Client: A phenylalanine sits on a strand of my target, between an aspartate and a leucine, with a leucine-rich helix nearby. The target is an FAD/NAD(P)-binding domain-containing protein from Lentisphaerota, possibly just one domain of it.

Target sequence: MKISVHIIRQVDLVIIGGSSAAVETALALRQQGHSVFLVTPYTYFGEDYCAALNLHEVPASWQLGDNPRPAQVKLALLKKLLAADIDFLFQSYAIKLIYGAEEQFAGLLIGNRSGFQIIAAKAV

My starting minibinder, 75 residues long: DFAEEILKELADLKDKLGKNAEDMSEDDIEDFLKALFKIMSKFLRHSPIDEESRRNFKAEFKDLLDMMEEVLKRN

Co-folded model of the target and the binder:
Amino acid sequence: MKISVHIIRQVDLVIIGGSSAAVETALALRQQGHSVFLVTPYTYFGEDYCAALNLHEVPASWQLGDNPRPAQVKLALLKKLLAADIDFLFQSYAIKLIYGAEEQFAGLLIGNRSGFQIIAAKAV
Amino acid sequence: DFAEEILKELADLKDKLGKNAEDMSEDDIEDFLKALFKIMSKFLRHSPIDEESRRNFKAEFKDLLDMMEEVLKRN
């Protein structure tokens, strides 16, 4: 049996996670001049605020008011990623780390509704 | 053309948002966001993508996010 897998992007760093912390990490790395790709099994970013009932912990600097709503958090995070030119995939699972010669990290194999793809990267 | 198809899906979503903005519940907004995120994921899984198509998609995507933000502010 033959499975065709292609590389959809090549970046400096791939981040696995759906939290606001993962987004902020991606933003910081992007600001340092690194290209970044985010992968999450969720259908949104910000699970640490939205799913964990921590909406009151959302920073005031986001300007979402005293009672941030889950949709506002999800939208705010997505706007941050778009403004920083960071690509991402939802409903995608990290399957395995890919290593090249001398066990150097070469990328991430991911799985989703479209099958399998590779994100080539220097680090995870 | 794949890029044309994706831009059409975004335009349809923008049209639906514009027609339903006054009547959207919190659940409706969440469902709309899920649809939007799936379109973005579909675009990004398709490789290779030329720079002009990528830029056009991101511009339309940004416009839709701005519309969603305005809808949220009114509720």
């Amino acid at each position: 049996m033959k499975i065709s897998v292609h590389i959809i992007r090549q970046v400096d760093l791939v981040i696995i996670g759906g939290s606001s912390a993962a987004v902020e990490t991606a933003l910081a790395l992007r600001q340092q001049g690194h290209s970044v790709f985010l992968v999450t099994p969720y259908t949104y970013f910000g699970e640490d605020y939205c799913a964990a009932l921590n909406l009151h912990e959302v920073p005031a600097s986001w300007q979402l008011g005293d009672n941030p709503r889950p949709a506002q958090v999800k939208l705010a995070l997505l706007k941050k990623l778009l403004a920083a030119d960071i690509d991402f995939l939802f409903q995608s699972y990290a399957i395995k780390l890919i290593y090249g010669a001398e066990e150097q990290f070469a990328g991430l194999l991911i799985g989703n509704r479209s099958g399998f793809q590779i994100i080539a990267a220097k680090a995870v | 053309d794949f890029a044309e198809e994706i831009l059409k899906e975004l335009a349809d979503l923008k049209d639906k948002l514009g027609k339903n903005a006054e009547d959207m519940s919190e659940d409706d907004i969440e469902d709309f966001l899920k649809a939007l995120f799936k379109i973005m994921s579909k675009f990004l899984r398709h490789s290779p993508i030329d720079e002009e198509s990528r830029r056009n998609f991101k511009a339309e995507f940004k416009d839709l996010l701005d519309m969603m933000e305005e809808v949220l502010k009114r509720n």

How do they meet?

Consultant: The binder's second helix reaches that phenylalanine, target F88, and its neighbours L89 and F90. The third helix lies along target L75, L78 and L82, with salt bridges to target K79, D85 and D87. All structures here are predicted, and the verdicts on binding come from scoring them, not from measurement.

Client: The first design is S47P+E69Q. Binder S47 rests against target I8, and binder E69 touches target L75 and pairs with K79. What happens?

Consultant: Predicted affinity is about the same, so the start remains the baseline. The proline makes no steady contact, while the glutamine keeps target L75 and hydrogen-bonds to K79, which may make up for the salt bridge.

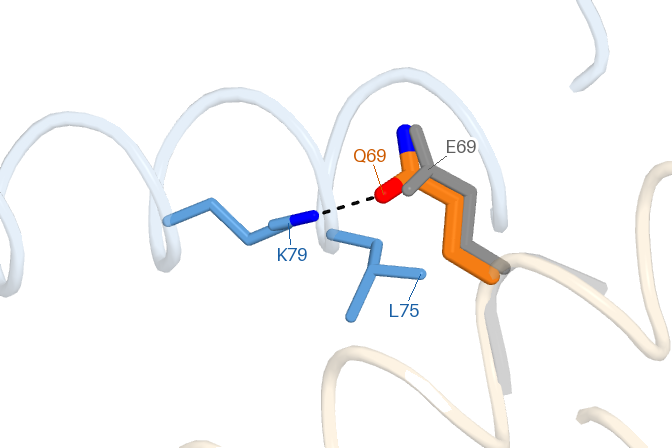
E69Q beside target L75 and K79, with the old side chain gray, the new one orange and target residues blue. These views use one predicted model apiece and draw its polar contacts as dashes; the description keeps to bonds found in a majority of the models.

Client: What about L44M+S47P? Binder L44, in the second helix, lies against target D87 and F88.

Consultant: Predicted binding is stronger, and this becomes the baseline. Methionine touches the same residues, the proline grazes target R9, and binder H46 gains a backbone hydrogen bond to R9. Since S47P also appears in the previous, neutral design, a better fit by flexible methionine is the likelier cause.

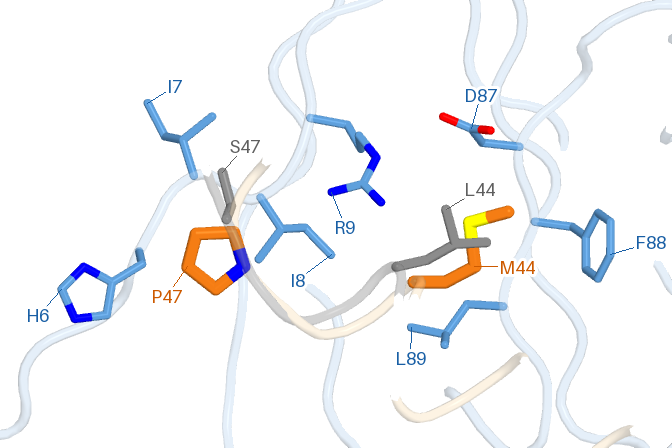
L44M+S47P with target I8, R9, D87, F88 and L89.

Client: And S41M+F61I? Binder S41 now only brushes target L89 and F90, while binder F61 sits on target L78 and L82.

Consultant: The score hardly moves, and neither swap is kept. Methionine settles against target L89 and F90, but isoleucine reaches only L82, so a gain and a loss may cancel.

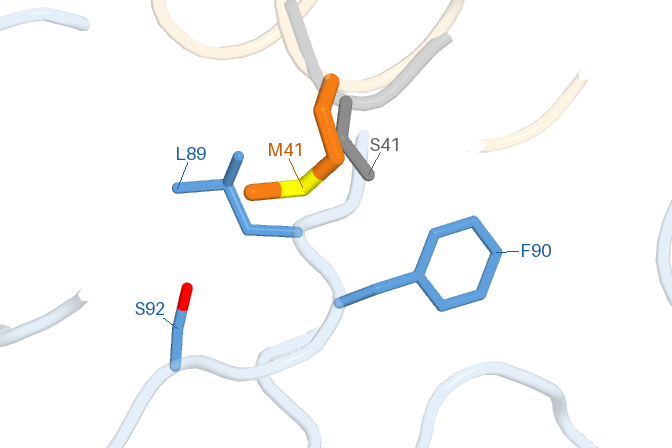
S41M near target L89, F90 and S92.

Client: Take E30M+S41N+K62I. Besides changing that serine, it replaces binder E30, paired with target K74, and binder K62, which touches target L82.

Consultant: Predicted affinity increases, and all three swaps join the baseline. Binder M30 trades the salt bridge for contact with target A71. Binder N41 meets target L89 and F90 and hydrogen-bonds to the F90 backbone, while binder I62 covers target L82 and A83. The backbone bond and added nonpolar contact could both help, but no swap is isolated.

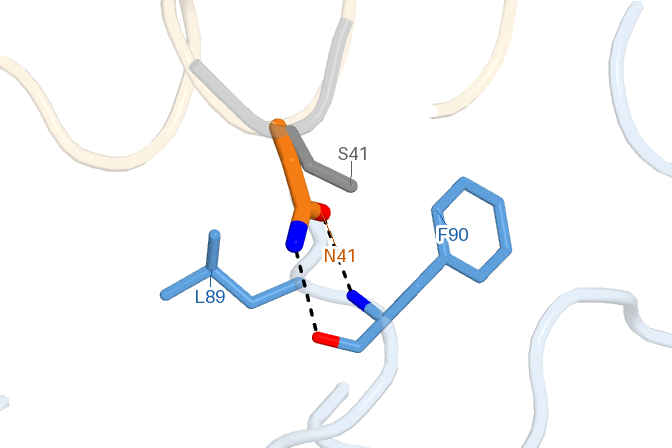
S41N beside target L89 and F90.

Client: How does L33W+N75E fare? Binder L33 just grazes target L75, as binder N75 does target R69.

Consultant: Predicted binding is essentially unchanged, so the baseline stays. Tryptophan reaches target Y44, K74, L75 and L78 and bonds to the T43 backbone, while the glutamate remains peripheral. Binder H46 and F61 lose contacts, perhaps offsetting what the large ring adds.

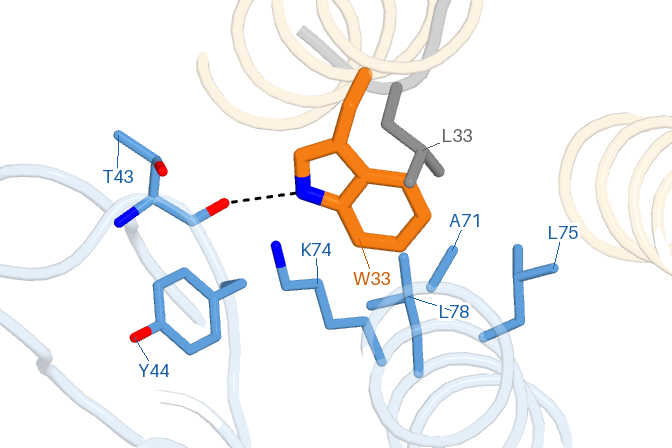
L33W among target T43, Y44, K74, L75 and L78.

Client: What of E26A+P47V? Binder E26 forms a salt bridge with target R69, and binder P47 skims target I8 and R9.

Consultant: It is about level with the baseline by the score and is not adopted. Alanine has no steady contact, and valine is as marginal as proline. That salt bridge seems dispensable, as those exposed to water often are.

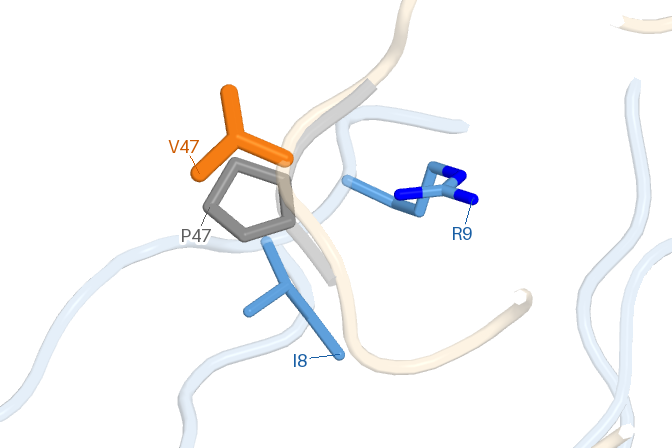
P47V near target I8 and R9.

Client: Then R45T+E69R? Binder R45 hydrogen-bonds to target S114 and touches Q117; binder E69 lies on target L75 and pairs with K79.

Consultant: Predicted affinity decreases. Threonine touches target L89, S114 and Q117 without the hydrogen bond, and the new arginine puts a positive charge beside target K79. Either the missing bond or repulsion could be responsible.

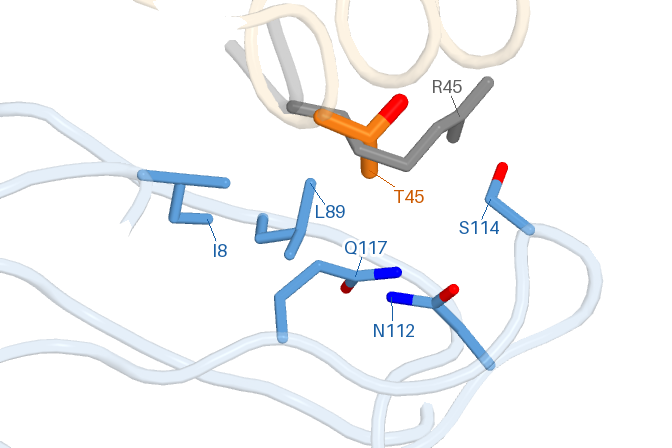
R45T with target L89, S114 and Q117.

Client: Consider L65M+L72E. Binder L65 touches target L78 and K79. Binder L72 touches target A71 and Q72, with a backbone hydrogen bond to R69.

Consultant: This pair is predicted to weaken binding. Methionine adds target L75, and glutamate gains a salt bridge to target R69 but leaves A71. Elsewhere, binder H46 and R54 lose their links to target R9 and D87. A new charge pair may not repay those losses.

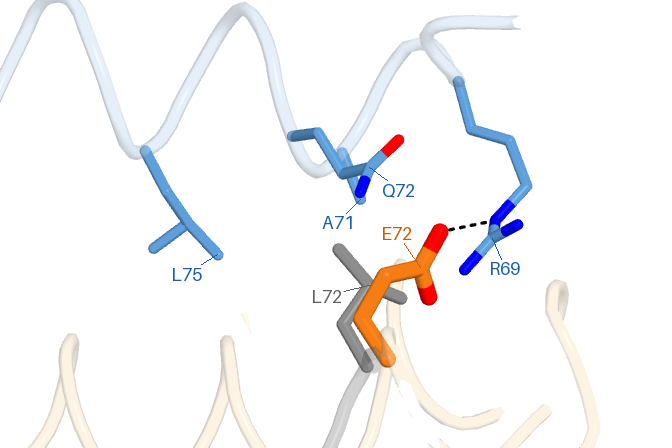
L72E beside target R69, A71 and Q72.

Client: What about M30E+L65R? Binder M30 rests on target A71, and the leucine again starts on target L78 and K79.

Consultant: That design is inferior by the score. Glutamate recovers the salt bridge with target K74, but arginine touches only target K79, where another positive charge is plausibly unwelcome. The reversal at binder position 30 may contribute too.

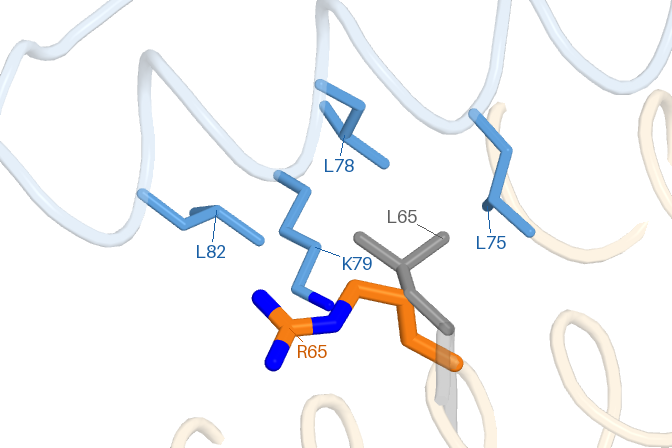
L65R among target L75, L78, K79 and L82.

Client: And F37M+L65D? It changes the same leucine, plus binder F37, which lies against target T43 and F90.

Consultant: Predicted affinity is higher, making this the baseline. Methionine keeps target T43 and F90, aspartate touches target L75, and binder L33 regains target A71. The contacts don't readily explain the gain. A negative charge near target K79 may help, although the aspartate shows no salt bridge.

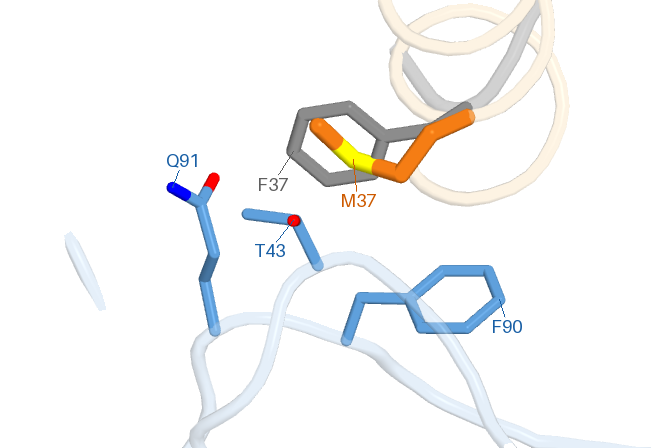
F37M with target T43, F90 and Q91.

Client: How about E26D+M44Q? Binder E26 pairs with target R69. Binder M44 spans target D87, F88 and L89, with a backbone hydrogen bond to R9.

Consultant: Predicted binding is far weaker. Both replacements keep those contacts, and glutamine even adds a bond to the target F88 backbone, though binder K58 and I62 lose contacts. Burying a polar amide where methionine sat may cost more than that bond returns.

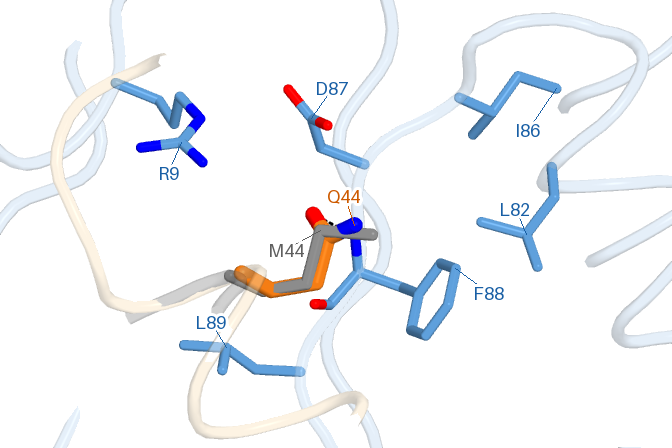
M44Q beside target R9, D87, F88 and L89.

Client: What does E26F+I29Q+F43Y do? Alongside that same glutamate, it changes binder I29, which grazes target R69 and A71, and binder F43, which grazes target R9.

Consultant: Predicted affinity is lower. Binder F26 and Q29 make no steady contact, and the tyrosine stays marginal. Losing the salt bridge is tolerated in the E26A design, so altered packing within the binder is a possibility, but the contacts leave the cause unclear.

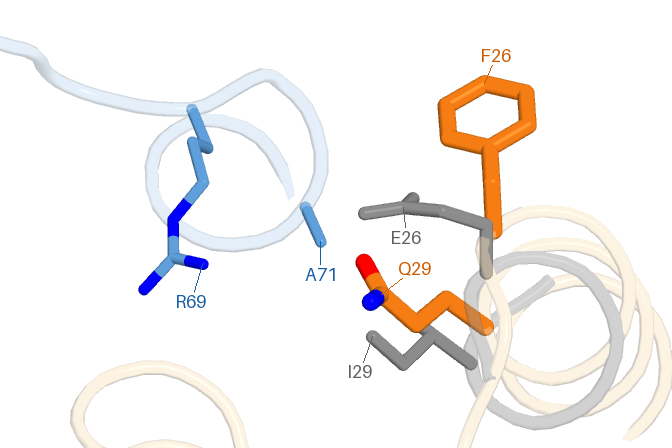
E26F+I29Q near target R69 and A71.

Client: And R45Y+I62V? Binder R45 still engages target S114 and Q117, while binder I62 covers target K79, L82 and A83.

Consultant: Predicted affinity decreases sharply. Tyrosine lies on target L89, S114 and Q117 without the hydrogen bond, and valine has no steady contact. Valine may be too short to reach the target helix, and the lost bond echoes R45T.

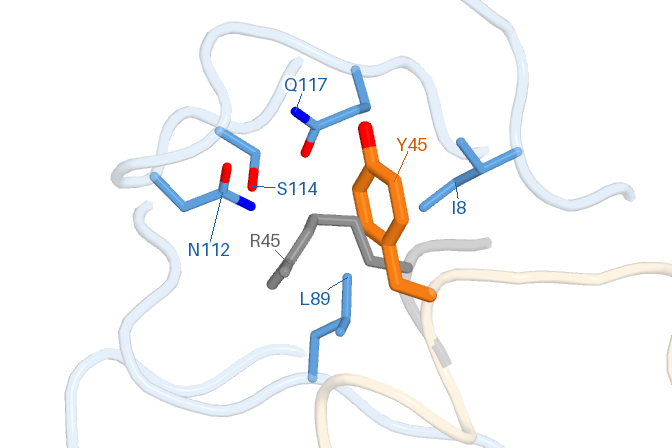
R45Y with target L89, S114 and Q117.

Client: Take N41L+I62D, changing that isoleucine and binder N41, which touches target L89 and bonds to the F90 backbone.

Consultant: It is far inferior by the score. The binder cannot be placed reliably, so there are no new contacts to interpret. On chemistry alone, leucine's side chain cannot make that hydrogen bond, and aspartate probably suits target L82 and A83 poorly.

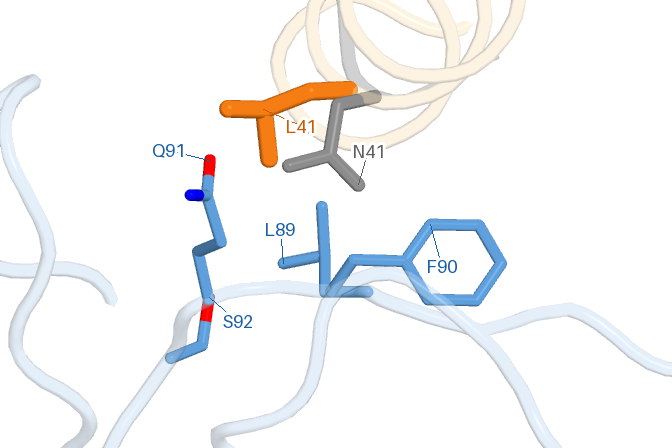
N41L laid onto the baseline's pose, near target L89, F90 and Q91.

Client: What about P47G+L72F? Binder P47 skims target I8 and R9; binder L72 meets target R69, A71 and Q72.

Consultant: Predicted binding is weaker. Glycine gains a backbone bond to target R9 and phenylalanine adds target L75. However, binder I62 loses target L82 and A83, and binder K58 loses target D87. Gains at the edges may come at the centre's expense.

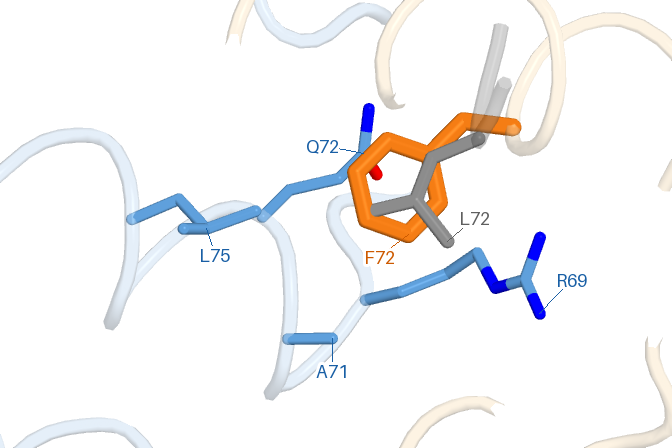
L72F among target R69, A71, Q72 and L75.

Client: How does M40I+K58R fare? Binder M40 sits against target L78 and F88, and binder K58 forms salt bridges with target D85 and D87.

Consultant: The pair is predicted to strengthen binding and enters the baseline. Isoleucine keeps the same partners. Arginine retains the salt bridges, lies against target L82 and D85, and hydrogen-bonds to the backbone of target L81, L82 and I86. Its broad guanidinium group can reach more acceptors than lysine's amine, a plausible explanation, though isoleucine may share the credit.

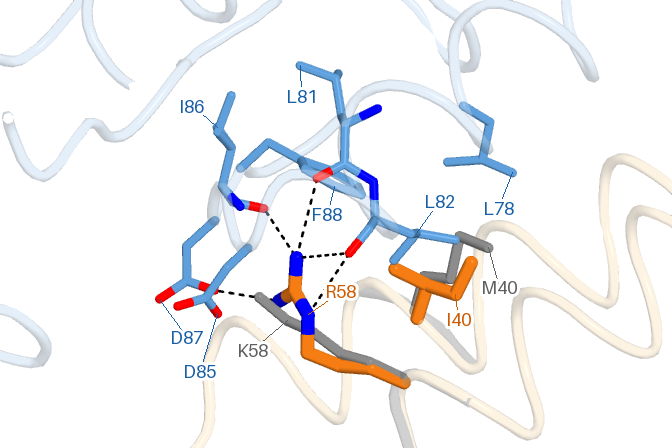
M40I+K58R with target L78, L81, L82, D85, I86, D87 and F88.

Client: Then P47L+D65E? Binder P47 lightly touches target R9, and binder D65 now contacts target L75 and K79.

Consultant: Predicted affinity is much lower. Leucine rests on target R9, and glutamate adds target L78 and a bond to the K79 backbone. Meanwhile, binder H46 loses its bond to target R9, and binder E26 its salt bridge. The larger side chains may shift how the binder sits, but the contacts don't explain so large a drop.

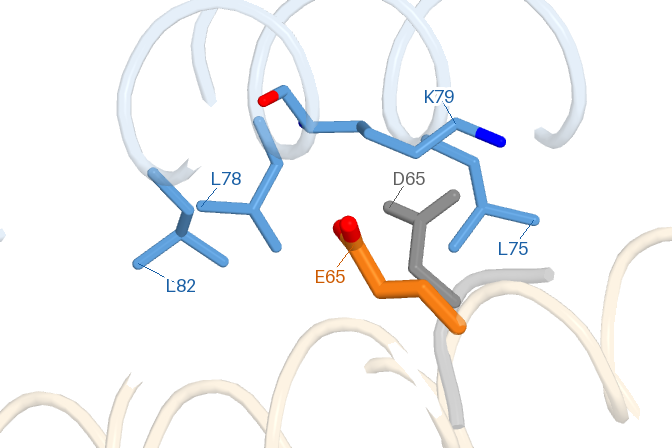
D65E beside target L75, L78 and K79.

Client: Consider I40Y+M44E. Binder I40 touches target L78 and F88, and binder M44 still spans target D87, F88 and L89.

Consultant: These swaps are predicted to weaken binding greatly. Tyrosine leaves target L78, touches L82, F88 and F90, and bonds to the F88 backbone. Glutamate pairs with target R9 but loses F88 and sits near the negative D87. Repulsion and a partly buried charge probably matter, and the ring's bulk might too.

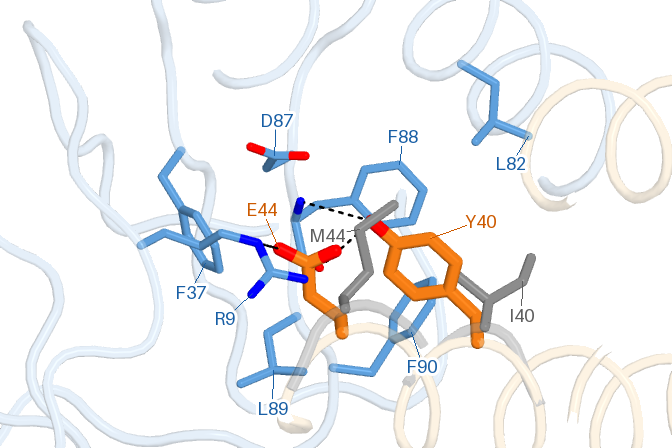
I40Y+M44E among target R9, L82, D87, F88 and F90.

Client: And L36V+M44L? It changes that methionine again, along with binder L36, which only just reaches target L78.

Consultant: Predicted binding is much weaker. Valine has no steady contact, and leucine keeps target R9, D87 and F88 but misses L89. This fits a preference for methionine's longer, unbranched chain, although valine, which favors helices less, could also hurt.

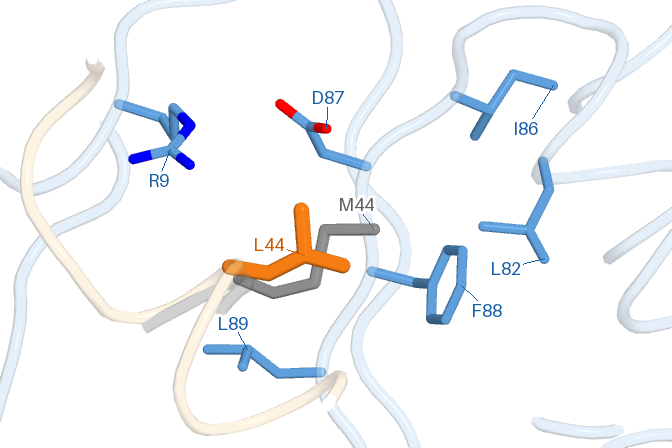
M44L with target R9, D87, F88 and L89.

Client: Which design comes out best overall?

Consultant: The baseline carrying E30M+F37M+M40I+S41N+L44M+S47P+K58R+K62I+L65D. It is far superior to the start by the score, and its interface is predicted with confidence.

Its sequence: DFAEEILKELADLKDKLGKNAEDMSEDDIMDFLKALMKIINKFMRHPPIDEESRRNFRAEFIDLDDMMEEVLKRN

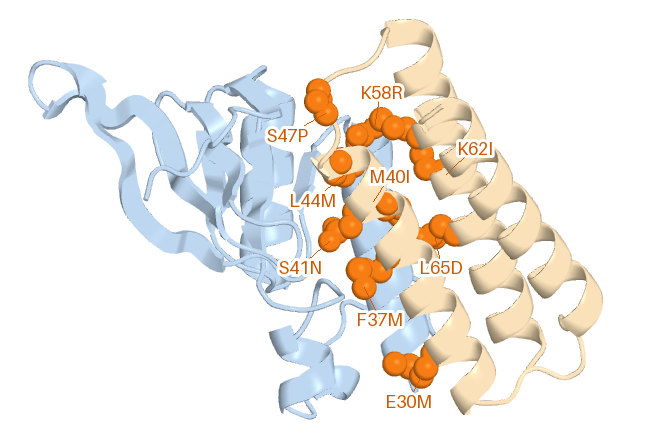
The whole final complex, with the target pale blue, the binder pale orange and side chains that differ from the start as orange spheres.

Client: So what does this target want from a binder?

Consultant: Around target F88, the predictions favor nonpolar side chains, with isoleucine at binder position 40 and methionine at 44. Designs replacing that methionine with glutamine, glutamate or leucine all have far lower predicted affinity. Nearby, they favor hydrogen bonds, from binder N41 to the target F90 backbone and from binder R45 to target S114.

On the third helix, they favor arginine at binder position 58, engaging target D85, D87 and the neighbouring backbone, and isoleucine at 62, reaching target L82 and A83. The best design also has a short aspartate at binder position 65 and glutamate at 69, both near target K79, and leucine at 72 against target A71 and Q72.

The predictions argue against positive charge beside target K79, negative charge at binder position 44, and smaller side chains at 62. Extra contacts at the rim are no guarantee of a higher predicted affinity, especially when central ones slip. Because the swaps come in groups, each single-position preference remains an inference.